The starting design is a 115-residue nanobody directed against an XkdX family protein from Lactobacillaceae. The target sequence shown may be one domain of that protein.

Target: MELTATDYEILKAIYTGRVSSGTPVNHFVDYCDNVIGGDPKPLVAAGYIVTDHNEINGLTEKGTKAYEAHAAQESNS

Starting design: QVQLQESGGGLVQAGGSLRLSCAVSGISVSTSDNYWYRQAPGKQRELVAIIDTRGNIDYADSAKGRFTISRDNTKNTVYLQMDNLKPEDTAVYYCNAHYRRRDYWGQGTQVTVSS

Computed backbone of the complex, before any changes:
């Protein structure tokens, strides 16, 4: 799966704690749509985002590595 | 029991302002994530503003620069200050508090902005 700029903003929101662990998935979907302009459902399905009891619980190892690699590239621009 | 009650809605001319209040009982606004949503007729409900337990604030693009979310912990109340209102802001506005894995919703307050 090739991630877009908005996908990385979604991962960033979780990684930096802007979206807290325990945020309901429906509130998070609305946040992504209305604040970021993106859709987190493909990221959940592809294994980037941890969910538990219909709440966001951080990034997976895959999600963490993807964001960190992207963030390192931005610092070189 | 947890209750949220919105107030402050009404009819206002374009360019005007309204301040919505969400009075909360049964939980503390300082320990919940607080949301304002709105829903216009025939449209999906949309998120407008968030203030989380740490005080971080985010706005939907449609609200940035015009709306301000705040809360008053002593009154246990969340506010939405809406300035420079436009007809497209016409909707029922709902407050939400998320606390300990539960969502609590108000009944909503109507905001109507005439041109």

Residues are numbered sequentially along each chain, not by an antibody scheme. Nothing here is measured: structures and binding outcomes alike are computational predictions.

The binder lays its framework and all three CDRs against a helical face of the target and the neighbouring loops and strands. Binder Y35, Y37, N96 and D103 surround target H27, while binder L47, I50, A60 and D61 cover target D30, Y31 and N34. In CDR2, D58 forms a salt bridge with target R18, and R54 hydrogen-bonds to target G17 and S20. In CDR3, H98 rests on target P24 and R101 pairs with target E55.

Each round adds mutations to the incumbent, the best design so far, and is judged against it.

Round 1 tries Y35K + I57A, and the target is predicted to be engaged worse than by the incumbent. Binder Y35 packs on target H27, and lysine replaces that flat ring with a flexible, charged chain. Binder I57 bonds to target R18 through its backbone, which alanine could in principle still do. The variant has no reliable pose, so its contacts are unknown.

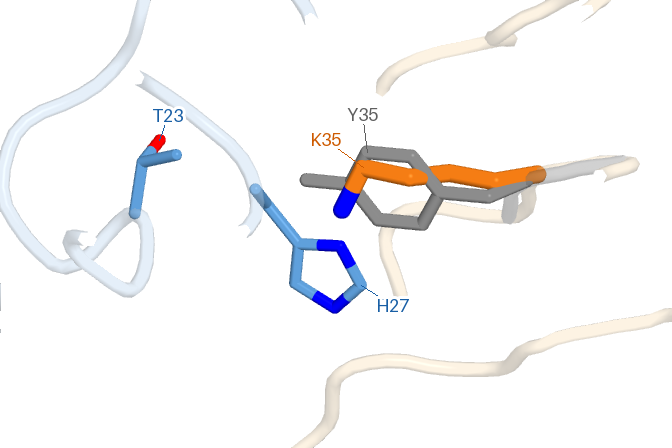
Y35K near target T23 and H27, laid onto the earlier design's pose, with the old side chain gray, the new one orange and target residues blue. In every panel, a dashed line is a polar contact in that particular model; the text counts only contacts that most of the models share.

Round 2, D58V + Y59L + R101N, gives a predicted loss of affinity. Binder Y59 only grazes target V35, but the other two mutations remove the charges that pair with target R18 and E55. Losing both salt bridges may explain why no clear binding mode emerges.

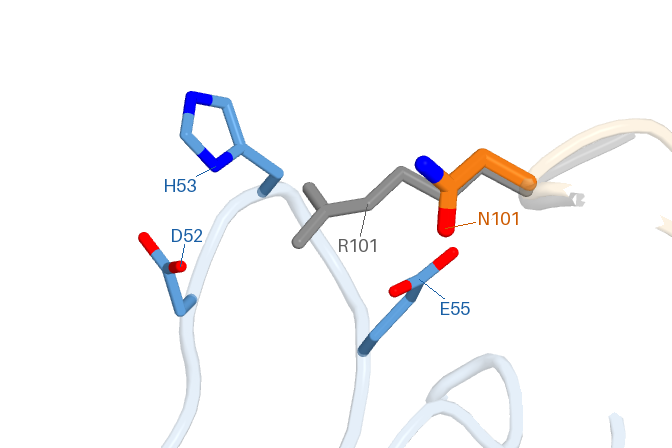
R101N near target D52, H53 and E55, overlaid on the earlier pose.

In round 3, R54D + D58Y + R101Y is expected to bind more weakly than the incumbent. Tyrosines cannot form either salt bridge, and aspartate cannot donate hydrogen bonds as binder R54 does at the target's G17 loop. Where this variant sits is uncertain.

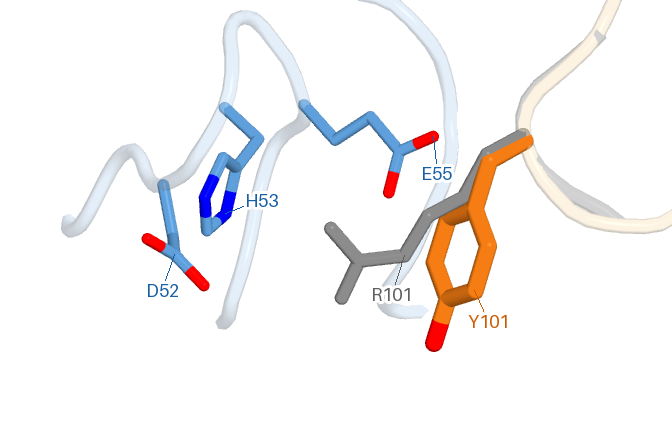
R101Y near target D52, H53 and E55, placed on the earlier pose.

With D52N + H98Y in round 4, the modelled engagement is far better, and the variant becomes the incumbent. Binder Y98 keeps the packing on target P24 and trades histidine's bond to the target G22 backbone for one to target E55, within reach of the longer side chain. Binder N52, like the aspartate before it, just brushes target R18 and S20. The new bond may help, but the pair shares the credit.

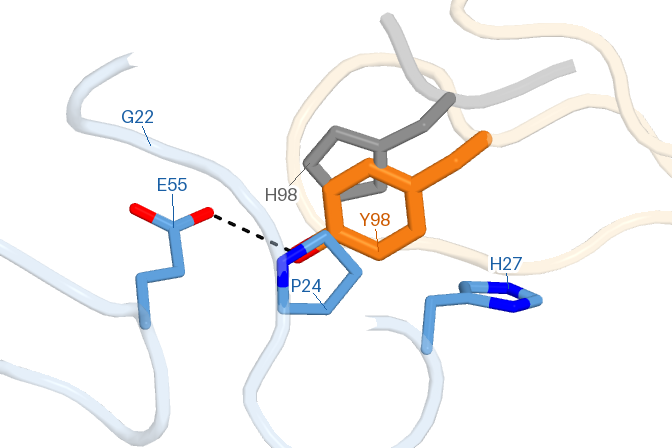
H98Y with target G22, P24, H27 and E55.

Round 5, Y35A + Y98F, brings a large predicted drop in affinity. Alanine removes the ring against target H27, and phenylalanine lacks the hydroxyl that bonds to target E55. No dependable pose remains to show which matters more.

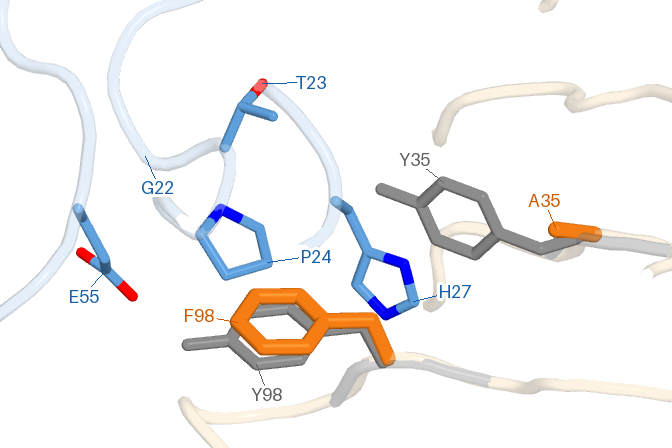
Y98F and Y35A near target G22, T23, P24, H27 and E55, superposed on the earlier pose.

In round 6, I57V + Y59D and the incumbent are predicted to bind about equally, so the incumbent stays. Valine preserves the backbone bond to target R18, and aspartate skims target V35 as tyrosine does. A backbone bond from binder L47 to target N34 disappears at no evident cost. Neither mutated side chain seems to contribute much directly.

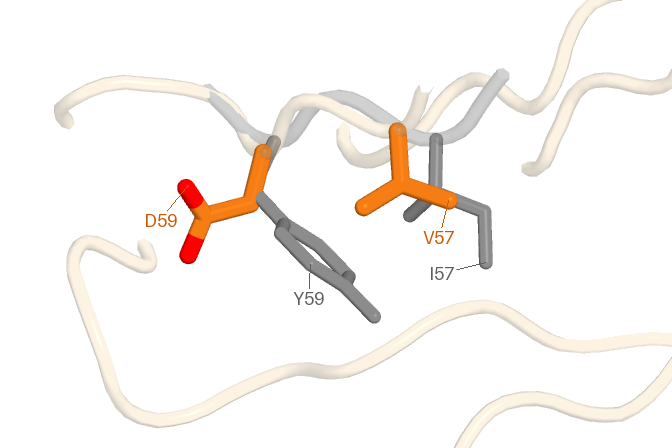
I57V and Y59D, with no target residue close enough to draw.

With Y35D + R101S in round 7, the target is engaged far worse in the prediction. Aspartate offers target H27 no ring to pack against, and serine is too short and uncharged to replace binder R101, which lies along target H53 and pairs with E55. The model settles on no convincing arrangement.

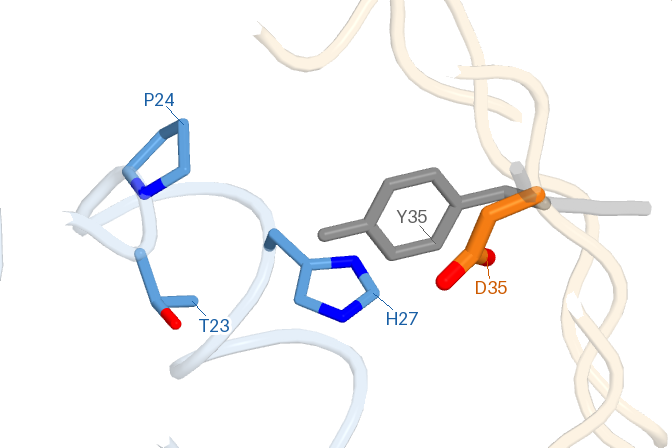
Y35D with target T23, P24 and H27.

Round 8, D58E + Y98M, yields a large computed loss of affinity and no trustworthy pose. In the incumbent, binder D58 pairs with target R18, hydrogen-bonds to Y31 and packs on Y31 and V35. Glutamate keeps the charge, but its extra carbon may not fit so enclosed a site. Methionine also gives up binder Y98's bond to target E55, so length alone cannot be blamed.

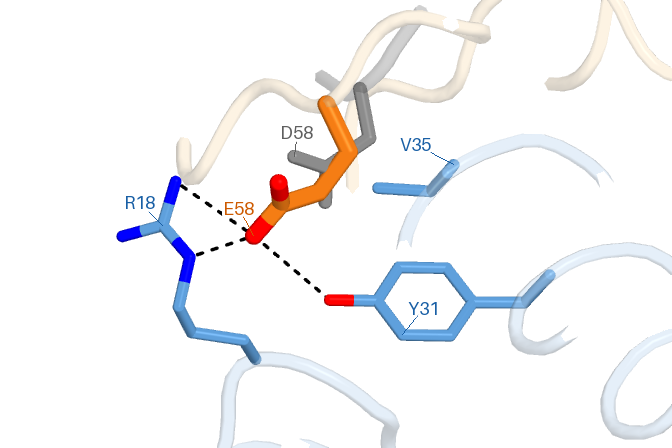
D58E with target R18, Y31 and V35.

Round 9's Y35H + D103Q is expected to bind much more weakly than the incumbent. Both positions face target H27: one gets a smaller, more polar ring, and the other swaps a hydrogen-bonding acid for a neutral amide. The placement is unresolved, but the result suggests that even modest changes around this histidine are risky.

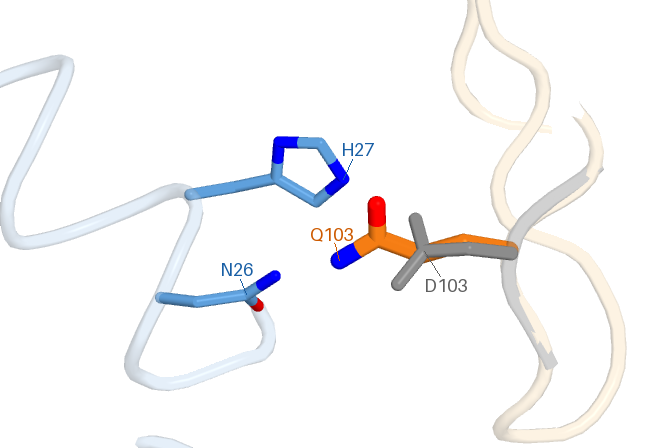
D103Q near target N26 and H27, laid onto the earlier pose.

With S32A + N56E + Y99V in round 10, predicted engagement is far worse. Binder positions 32 and 99 make no lasting target contact before or after. E56 packs on target R18, where asparagine only brushes G17 and R18, but forms no salt bridge. These contacts do not explain the loss.

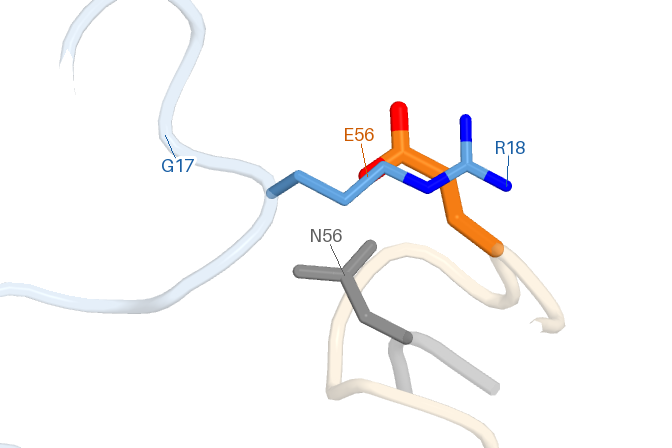
N56E with target G17 and R18.

Round 11, Y98A + Y99L + D103E, gives a predicted affinity gain and becomes the incumbent. Binder A98 still packs on target P24, so the tyrosine and its bond to target E55 are dispensable in this setting. Binder L99 comes lightly against E55, and E103 keeps an acid bonded to target H27. Three hydrogen bonds appear elsewhere: binder D33 to target S20, binder N52 to the target G17 backbone, and binder R101 to target H53. The loops may be settling more closely, though no single mutation can be credited.

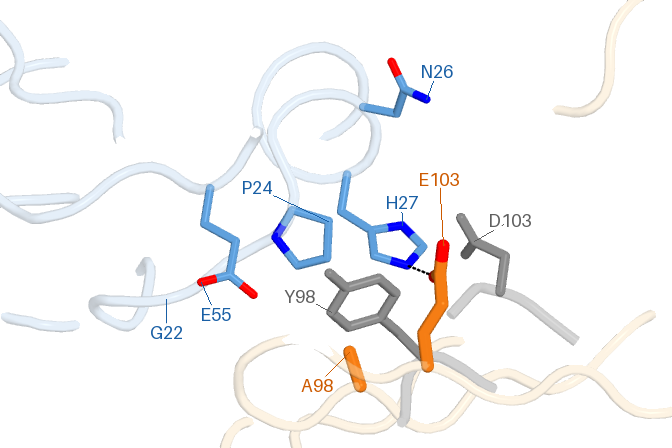
Y98A and D103E with target G22, P24, N26, H27 and E55.

In round 12, N56D + R100D is modelled as a weaker binder than the incumbent. Binder R100 has a salt bridge with target E55, whereas D100 holds no stable contact here. Binder D56 packs on target R18 much as asparagine does, and binder R54 gains packing on target G17. The lost bridge and the added acid at 56 are both possible causes.

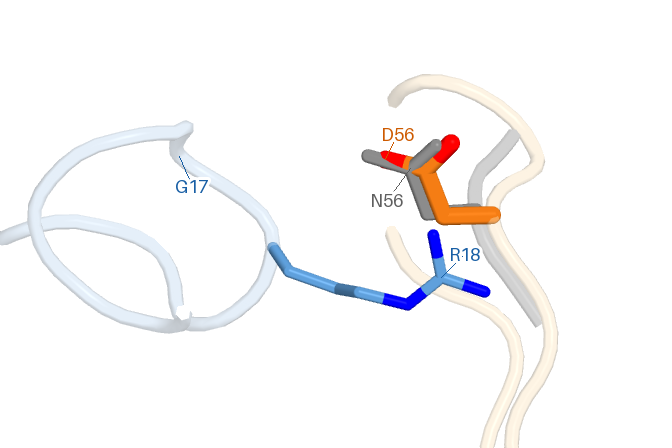
N56D with target G17 and R18.

With D33N + Y59L in round 13, the target is predicted to be engaged far worse. Binder N33 keeps the hydrogen bond to target S20 and adds one to T23, while L59 loses only a glancing contact with target N34. Removing the charge at 33 could matter, but the contacts leave so large a drop unexplained.

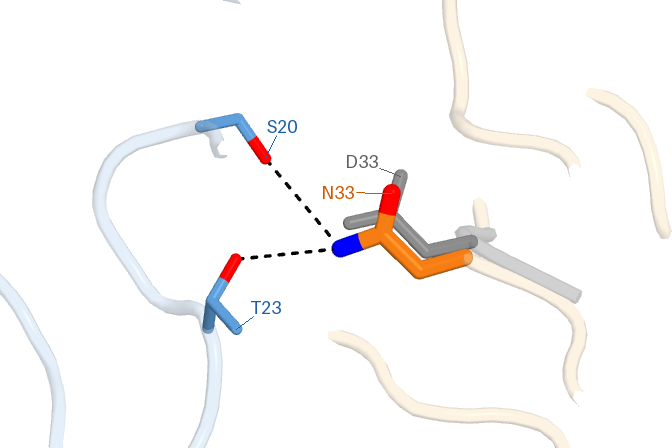
D33N with target S20 and T23.

Round 14, D33E + I57L, shows a computed loss of affinity. Binder E33 keeps the charge and bonds to both target S20 and T23, and L57 retains the backbone bond to target R18. Again the contacts offer no clear cause, and reaching T23 brings no net gain.

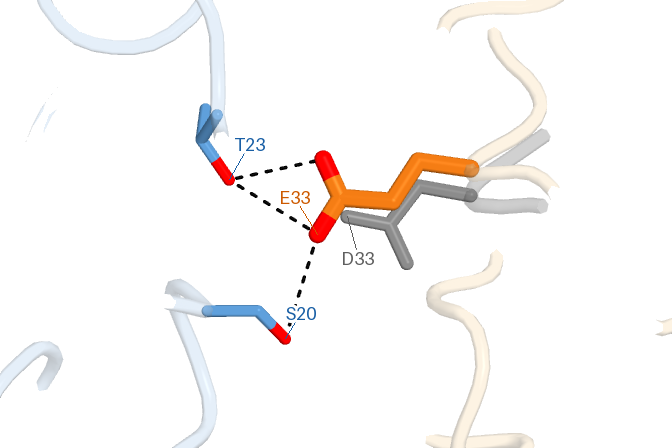
D33E with target S20 and T23.

Round 15's Y59T + E103Y is expected to bind far more weakly than the incumbent. Binder Y59 is only at the fringe of target N34 and V35, so the likelier cause is a bulky, neutral ring replacing the acid at target H27. Without a credible pose, that remains an inference.

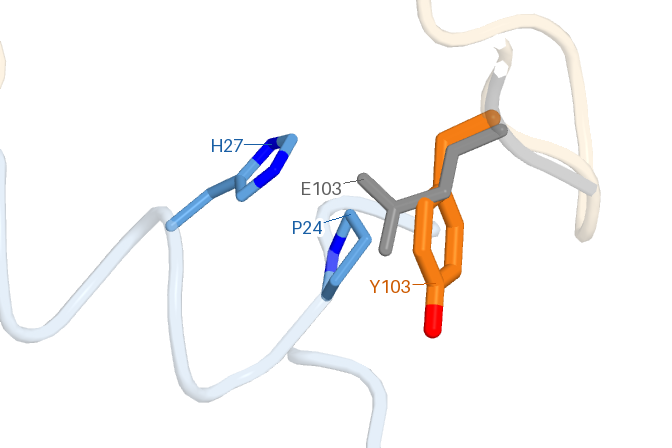
E103Y near target P24 and H27, overlaid on the earlier pose.

With S32Y + R100D in round 16, predicted engagement improves, and the variant takes over as incumbent. Binder Y32, like serine, has no persistent target contact. Binder D100 gives up the salt bridge and puts its charge near target E55, normally a penalty, but its backbone now bonds to E55 and to the target G22 backbone. Binder L99 gains packing on G22, while binder R101 loses its bond to target H53. R100D also appears in round 12's losing pair, so its effect may depend on its partner, perhaps through loop shape.

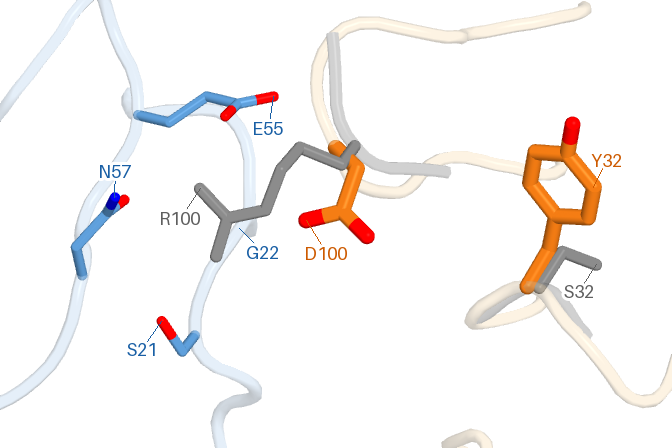
R100D and S32Y with target S21, G22, E55 and N57.

Round 17, A98H + D100Y, gives a predicted affinity loss. Binder H98 packs on target T23, P24 and H27, and Y100 covers target S21 and G22, keeping the backbone bond to G22 but not to E55. Binder R101 gains a salt bridge with target D52 and a bond to H53, and binder E103 packs on H27. However, binder N96 loses its bond to H27 and L99 leaves G22. The added bulk may displace contacts worth more than those it creates.

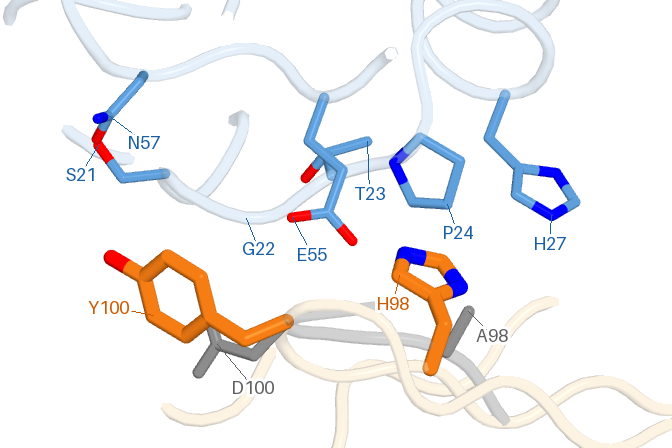
D100Y and A98H with target S21, G22, T23, P24, H27, E55 and N57.

In round 18, N52D + A98D + D100R is predicted to bind much more weakly than the incumbent, with no well-defined pose. Binder N52 bonds to the backbone of target G17 and R18, and aspartate cannot donate such bonds. Binder D98 would put a charge against the nonpolar ring of target P24. Arginine at 100 occurs in earlier incumbents, making the two new acids the stronger suspects.

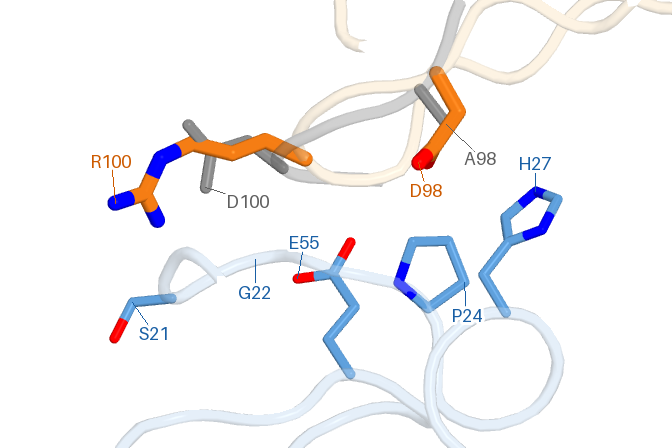
D100R and A98D with target S21, G22, P24, H27 and E55, placed on the earlier pose.

The best design overall comes from round 16 and carries S32Y + D52N + H98A + Y99L + R100D + D103E relative to the start. It is predicted to bind far better than the starting design, with a confidently modelled interface.

Final design: QVQLQESGGGLVQAGGSLRLSCAVSGISVSTYDNYWYRQAPGKQRELVAIINTRGNIDYADSAKGRFTISRDNTKNTVYLQMDNLKPEDTAVYYCNAALDRREYWGQGTQVTVSS

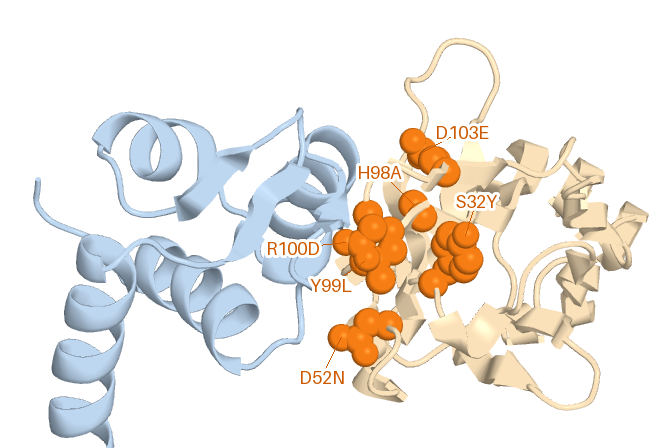
The whole final complex, with the target pale blue, the binder pale orange and side chains that differ from the start as orange spheres.

Because every round combines mutations, the preferences at single positions are inferred. Around target H27, the predictions favor aromatic packing from binder Y35, Y37 and W105, with hydrogen bonds from Y37, N96 and an acid at 103, either aspartate or glutamate. Along the rest of that helix, they favor nonpolar binder L47, I50 and A60, none of them varied here, and the short acid D58 between target R18, Y31 and V35. The target's G17 loop and nearby S20 suit hydrogen-bonding partners, namely binder D33, N52 and R54. In CDR3, the favored arrangement is an uncharged residue at 98 on target P24, where alanine suffices, a backbone at 100 that can approach target G22, and R101 against target H53 and E55.

The predictions argue against replacing binder D33, Y35, D58 or R101, removing the acid at 103, or adding one at 56 or 98. They also caution against choosing side chains simply to touch more of the target, since several variants gain contacts and still lose predicted affinity.